A nanobody against the VapC45 PIN-like domain-containing protein

The target, VapC45 PIN-like domain-containing protein: MSSPRNTASAKRKSKRSAERNSSAQKSSPPPEFLLDRCLGKGVAIGLAELGWIIHRITDHFPNDAQAITDEEWIDYGLCHGWIPLCKDSRIKSRPAERRPLVDHDAPLFYLDNQQLVITEMIARFHSAQAAIYRAIRRGGAAAYAVGPVGQRLRKTWP

The starting nanobody: EVQLVESGGGLVQTGDSLRLSCAASGSTFGIRTMAWFRQAPGKQRELVARVNQWGGEKYADFAKVRFTISRDTAKQTVYLQMSSLRPEDTAVYYCAVLIKGKRYWGQGTQVTVSS

The site combines the target's helical residues C79, I136, R137 and R138 with strand residue I83 and nearby loops. From the binder's CDR2, W54 rests against target P31, G81, I83, A106 and I136, while its backbone hydrogen-bonds to S28 and R137. Binder R32, R50 and N52 bond to the target backbone at C79, R138 and R137 respectively, and binder R32 and K100 both lean on C79.

Numbering is sequential along each chain, with no antibody scheme, and every change is in the binder. Each variant is compared with the parent, the best design so far. Structures and outcomes alike are computed; nothing here is measured.

(1) It would seem that N52M+E57L leaves predicted affinity lower. In the parent, N52 bonds to the backbone of target R137, while E57 only grazes that residue. Methionine lacks the amide for this bond, a plausible cost, though the variant cannot be placed reliably.

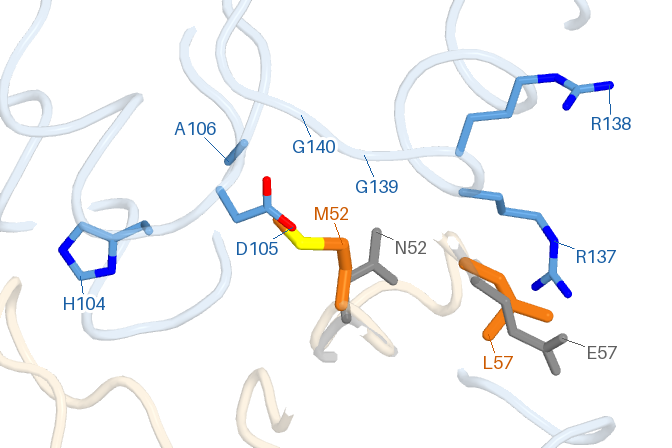
N52M+E57L laid onto the parent's pose near target D105, R137 and R138, with old side chains gray, new ones orange and target residues blue. Throughout, dashed lines are the polar contacts of just the one model drawn; the description keeps to bonds found in a majority of the models.

(2) For the binder carrying W54I+G55S, modelled association is disfavored relative to the parent. Isoleucine probably cannot cover the broad, mostly nonpolar patch under the indole, and serine adds bulk where G55 skims target S28 and R137. The new contacts are uncertain, and either change could be responsible.

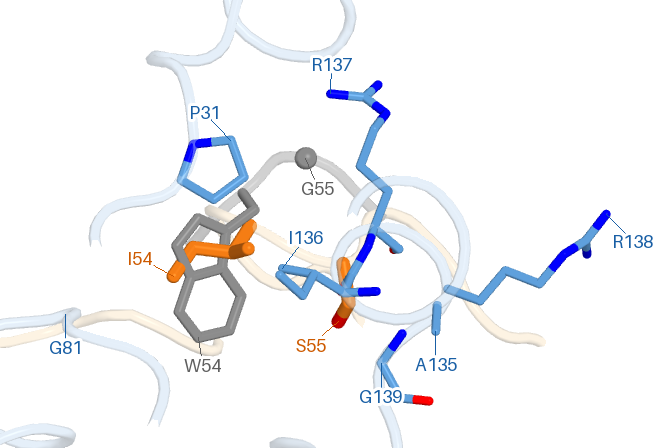
W54I+G55S on the parent's pose, near target P31, G81, I136 and R137.

(3) In the presence of G56A+L98M, predicted binding appears diminished. G56 brushes target R137, and L98 in CDR3 brushes target D103, H104 and D105. Such faint contacts explain little, and no dependable pose emerges.

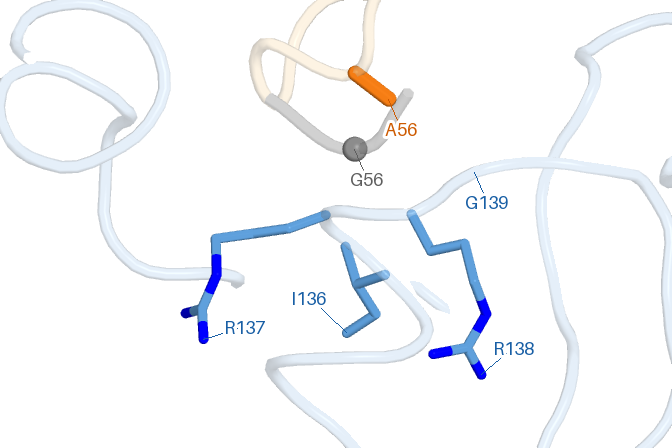
G56A beside target I136 through G139.

(4) If R32I+N52I were made, binding would be expected to suffer. Both original side chains hydrogen-bond to the target backbone, at C79 and R137, which isoleucine's hydrocarbon cannot do. That may be the cost, although the variant's placement is unresolved.

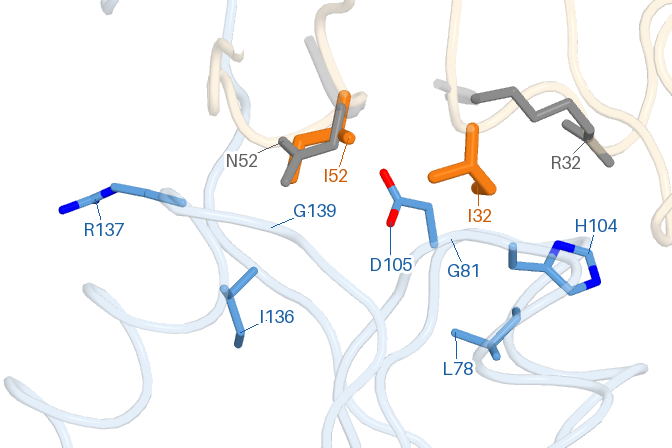
R32I+N52I with target L78, G81, H104 and R137.

(5) With G55S+L98I installed, the nanobody is predicted to be an inferior binder. Both parent residues touch the target only lightly, and the new pose is unreliable. Losing glycine's flexibility could strain CDR2, but the branched isoleucine in CDR3 may also matter.

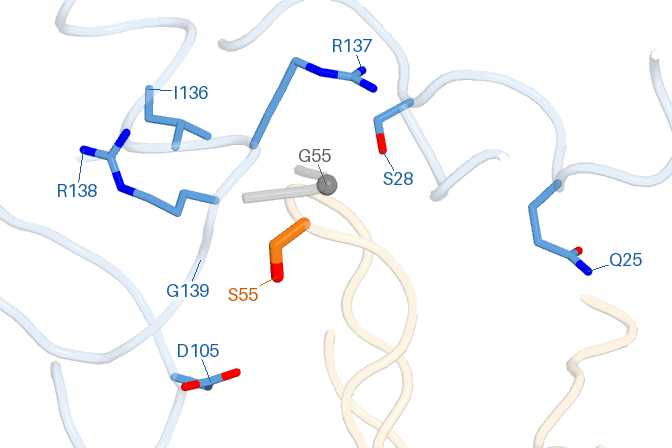
G55S near target S28 and R137.

(6) It would seem that L98S+G101H leaves computed affinity about where it was. H101 turns a glancing contact with target D103 into packing and a hydrogen bond, while S98 has no lasting contact. The pose shifts, and the bonds from R50 to target R138 and from W54 to target R137 disappear. Gains and losses may cancel; the starting design remains the parent.

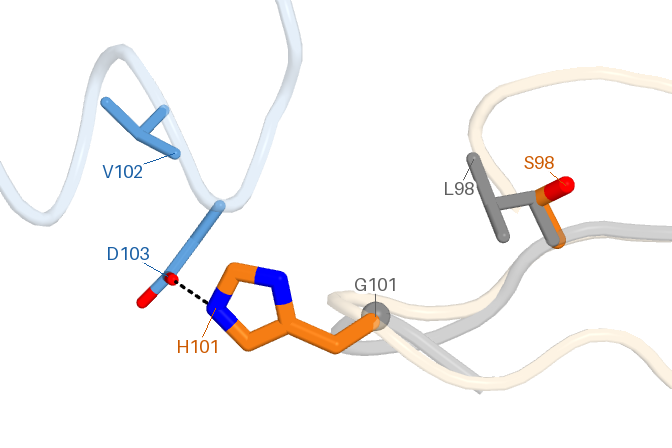
L98S+G101H by target V102 and D103, with the parent laid onto the new pose.

(7) For the binder carrying R50S, predicted association is favored over the parent. Serine gives up the arginine's bond to the backbone of target R138 and finds no steady partner, so local contacts do not explain the gain. The pose shifts, and perhaps the smaller residue lets the binder settle more comfortably. R50S is carried forward.

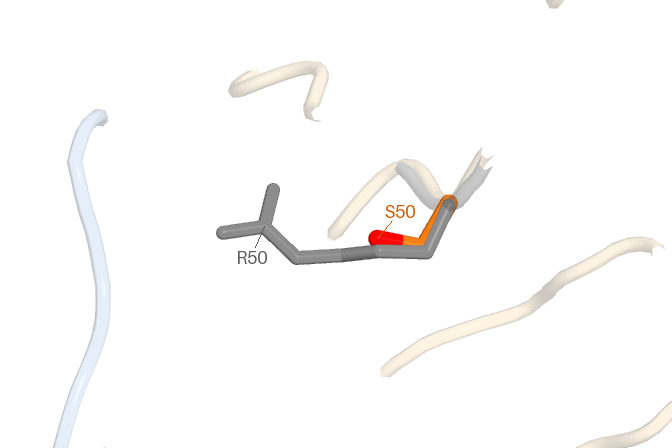
R50S with the parent laid onto the new pose and no target residue near enough to draw.

(8) In the presence of G56N+G101A, modelled binding appears greatly diminished. In this parent G101 shares a backbone-to-backbone hydrogen bond with target D103, and G56 lies just within reach of target R137. Side chains here might distort the loops, but there is no trustworthy pose to confirm it.

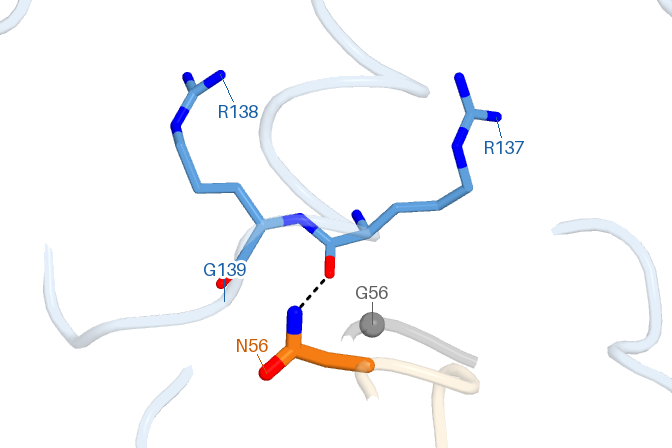
G56N beside target R137, R138 and G139.

(9) If R32H+T33Q were made, binding would be expected to improve. T33 hardly reaches target D105, whereas the longer glutamine hydrogen-bonds to it. H32 surrenders the arginine's bond to the backbone of target L78 and its contacts with C79 and H104. As the binder shifts, I31 meets target H80, W54 meets target P31, and F29 leaves target C79. The glutamine bond is an attractive explanation, though it is not isolated. Both CDR1 changes join the parent.

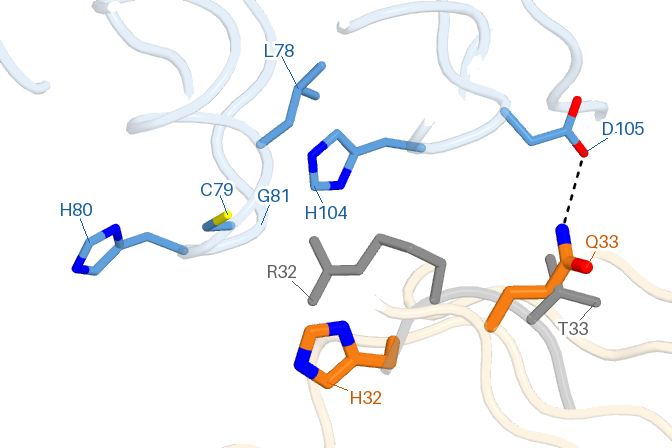
R32H+T33Q with target L78, C79, H104 and D105.

(10) With M34S+K100E installed, the nanobody is predicted to bind less well. K100 lies against target C79, while E100 only skims C79 and H104. In the shifted pose, I31 loses target H80 and W54 loses its packing against target R137. Neither residue at 34 holds a target contact, but this position usually faces the nanobody core, so serine may weaken support for CDR1.

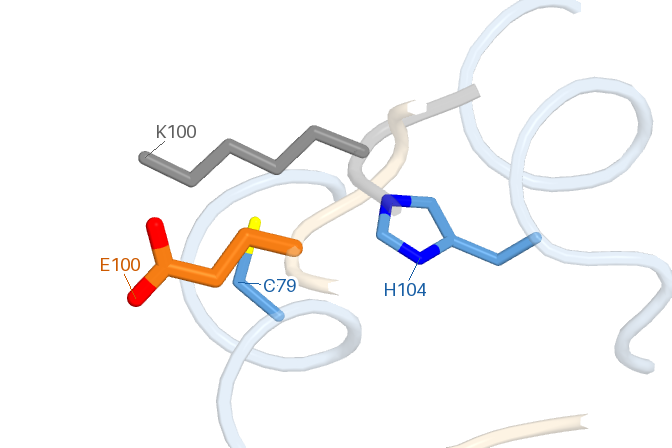
K100E by target C79 and H104, with the parent laid onto the new pose.

(11) It would seem that N52Y+G56Q lowers predicted affinity. Y52 lies against target D105 and hydrogen-bonds to it, and Q56 makes fuller contact with target R137 than glycine does. However, the pose is different and N52's bond to the R137 backbone is gone, a loss the new contacts apparently do not repay.

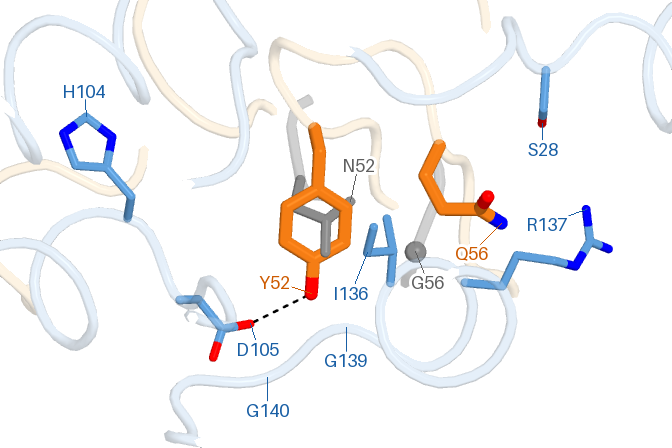
N52Y+G56Q with target D105 and R137.

(12) For the binder carrying N52S+G55R, computed association is strongly disfavored. Serine may be too short to keep N52's bond to target R137, and R55 brings bulk and positive charge close to that same arginine. Both ideas are tentative, since the variant finds no convincing pose.

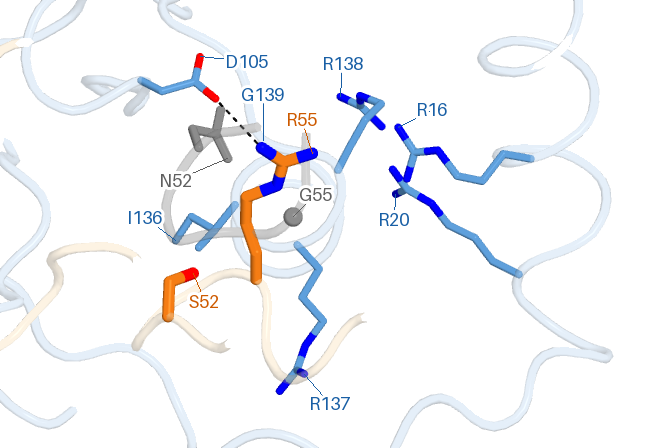
N52S+G55R among target R16, R20, R137 and R138.

(13) In the presence of I31N+G56D, predicted binding appears sharply diminished. I31 covers target C79, H80 and G81, a role that polar asparagine may fill poorly. Aspartate might complement target R137 in charge, but it replaces a glycine that CDR2 may need for its shape. The new contacts cannot be assigned.

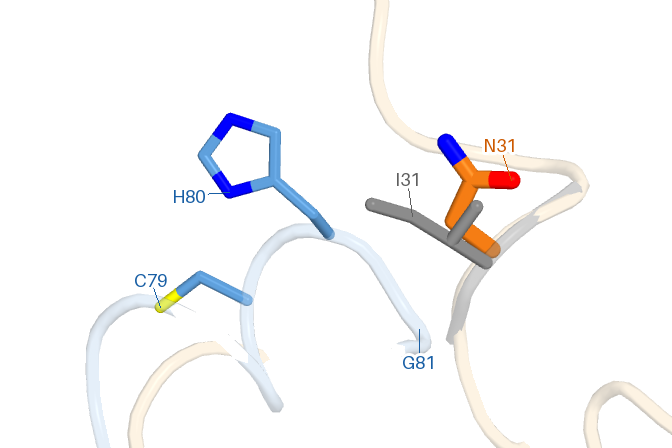
I31N on the parent's pose, by target C79, H80 and G81.

(14) If Q33L+K100T were made, modelled binding would probably be compromised. Leucine cannot keep the hydrogen bond to target D105, and the short threonine only brushes target C79 and its surroundings. The binder shifts: F29 gains target C79 and H80, H32 bonds to the backbone of target H104, and I31 loses H80. The exchange seems to be a poor one.

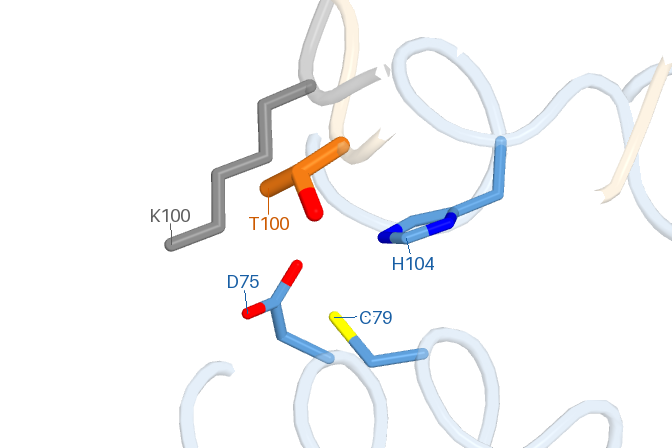
K100T by target D75, C79 and H104, with the parent laid onto the new pose.

(15) With W54Y installed, the nanobody is expected to be a weaker binder. Tyrosine keeps both backbone bonds and the packing against target P31, I136 and R137, but no longer covers I83 or A106. It adds a bond to the backbone of target G81, and the shifted pose gives K58 a salt bridge to target D105. The indole's larger surface appears to be worth more than these polar gains.

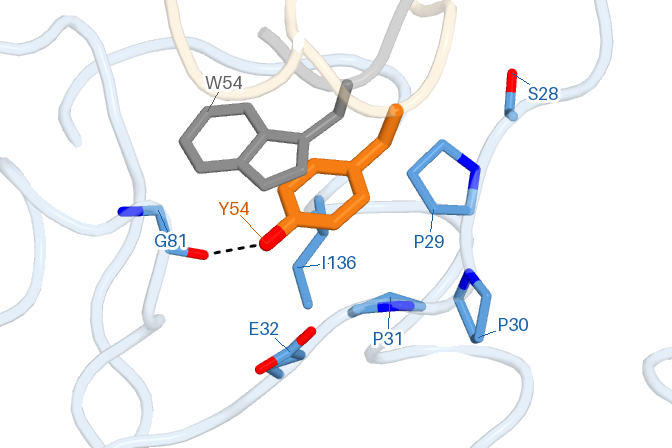
W54Y with target S28, P31, G81 and I136.

(16) It would seem that K58I leaves predicted affinity far lower. Lysine and isoleucine both merely graze target R138, so the effect looks indirect. In the shifted pose W54 gains a bond to the backbone of target G81 but stops packing against P31 and R137, and I31 leaves target H80.

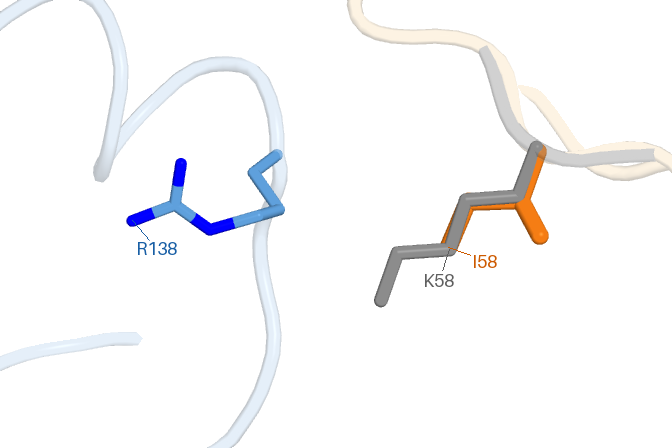
K58I by target R138, with the parent laid onto the new pose.

(17) For the binder carrying F29S+K100E, predicted association is strongly favored over the parent. E100 rests on target C79 as lysine does, and position 29 has no stable contact before or after. The pose shifts, bringing H32 onto C79 and K58 into a salt bridge with target D105. Meanwhile I31 loses target H80, W54 loses target A106, and G101 loses its bond to target D103. These contacts hardly explain so large a gain. K100E also appears in the poorer variant 10, so its partner change seems to matter. Both changes are carried forward.

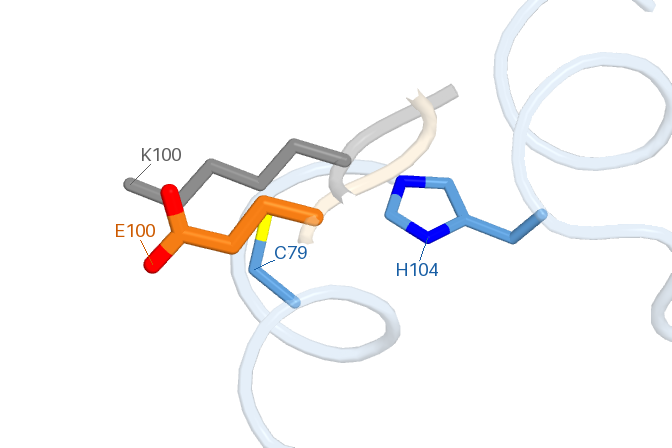
K100E near target C79 and H104, with the parent overlaid on the new pose.

(18) In the presence of S50R+K58R, modelled binding appears enhanced. Where serine has no steady partner, R50 forms a salt bridge with target D105 and bonds to the backbone of R138. With another shift in pose, R58 exchanges lysine's bridge to D105 for a bond to the backbone of target G139. Since removing R50 helps in variant 7, its value probably depends on its neighbors and the pose. Both changes are kept.

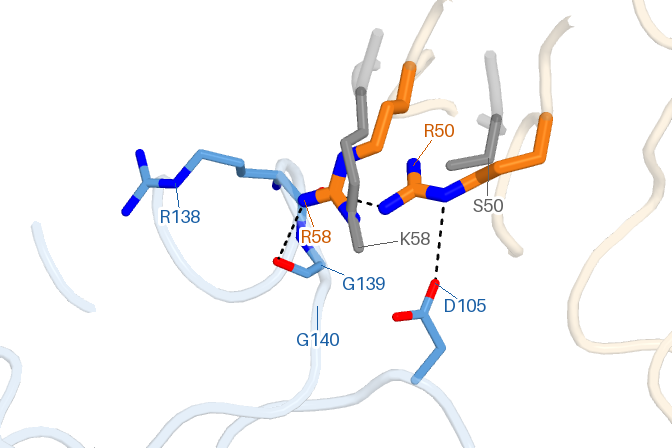
S50R+K58R with target D105, R138, G139 and G140.

Variant 18 is the best design overall, with a confidently modelled interface and far better predicted binding than the start. Its net changes are F29S+R32H+T33Q+K58R+K100E, position 50 having returned to arginine.

The final sequence: EVQLVESGGGLVQTGDSLRLSCAASGSTSGIHQMAWFRQAPGKQRELVARVNQWGGERYADFAKVRFTISRDTAKQTVYLQMSSLRPEDTAVYYCAVLIEGKRYWGQGTQVTVSS

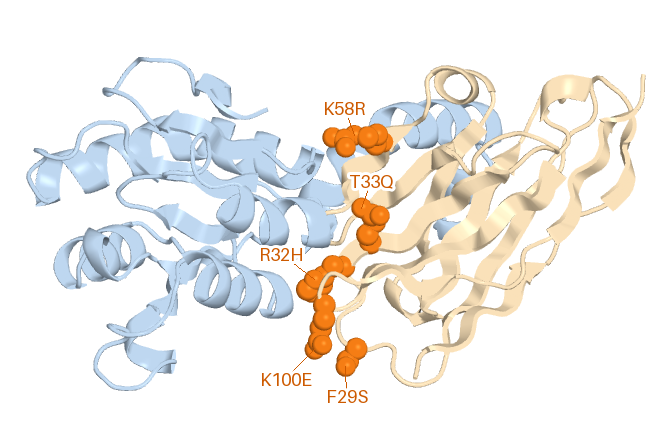
The whole final complex, target pale blue and binder pale orange, with side chains that differ from the start as orange spheres.

The predictions favor a large aromatic at binder position 54, tryptophan over tyrosine, covering target P31, I83, I136 and R137. Around it they favor hydrogen-bond donors that reach the target backbone: N52 to R137, R50 to R138 and R58 to G139. Target D105 suits polar and positive partners, here Q33 and R50, although the benefit of arginine at 50 depends on context. Binder H32 and E100 cover target C79, with E100 favored alongside S29, and L98 covers target H104.

The predictions argue against shrinking W54 or placing isoleucine at 58. On the weaker evidence of paired changes, they also discourage replacing N52, adding side chains at G55 or G56, making I31 or M34 polar, and giving up the amide of Q33.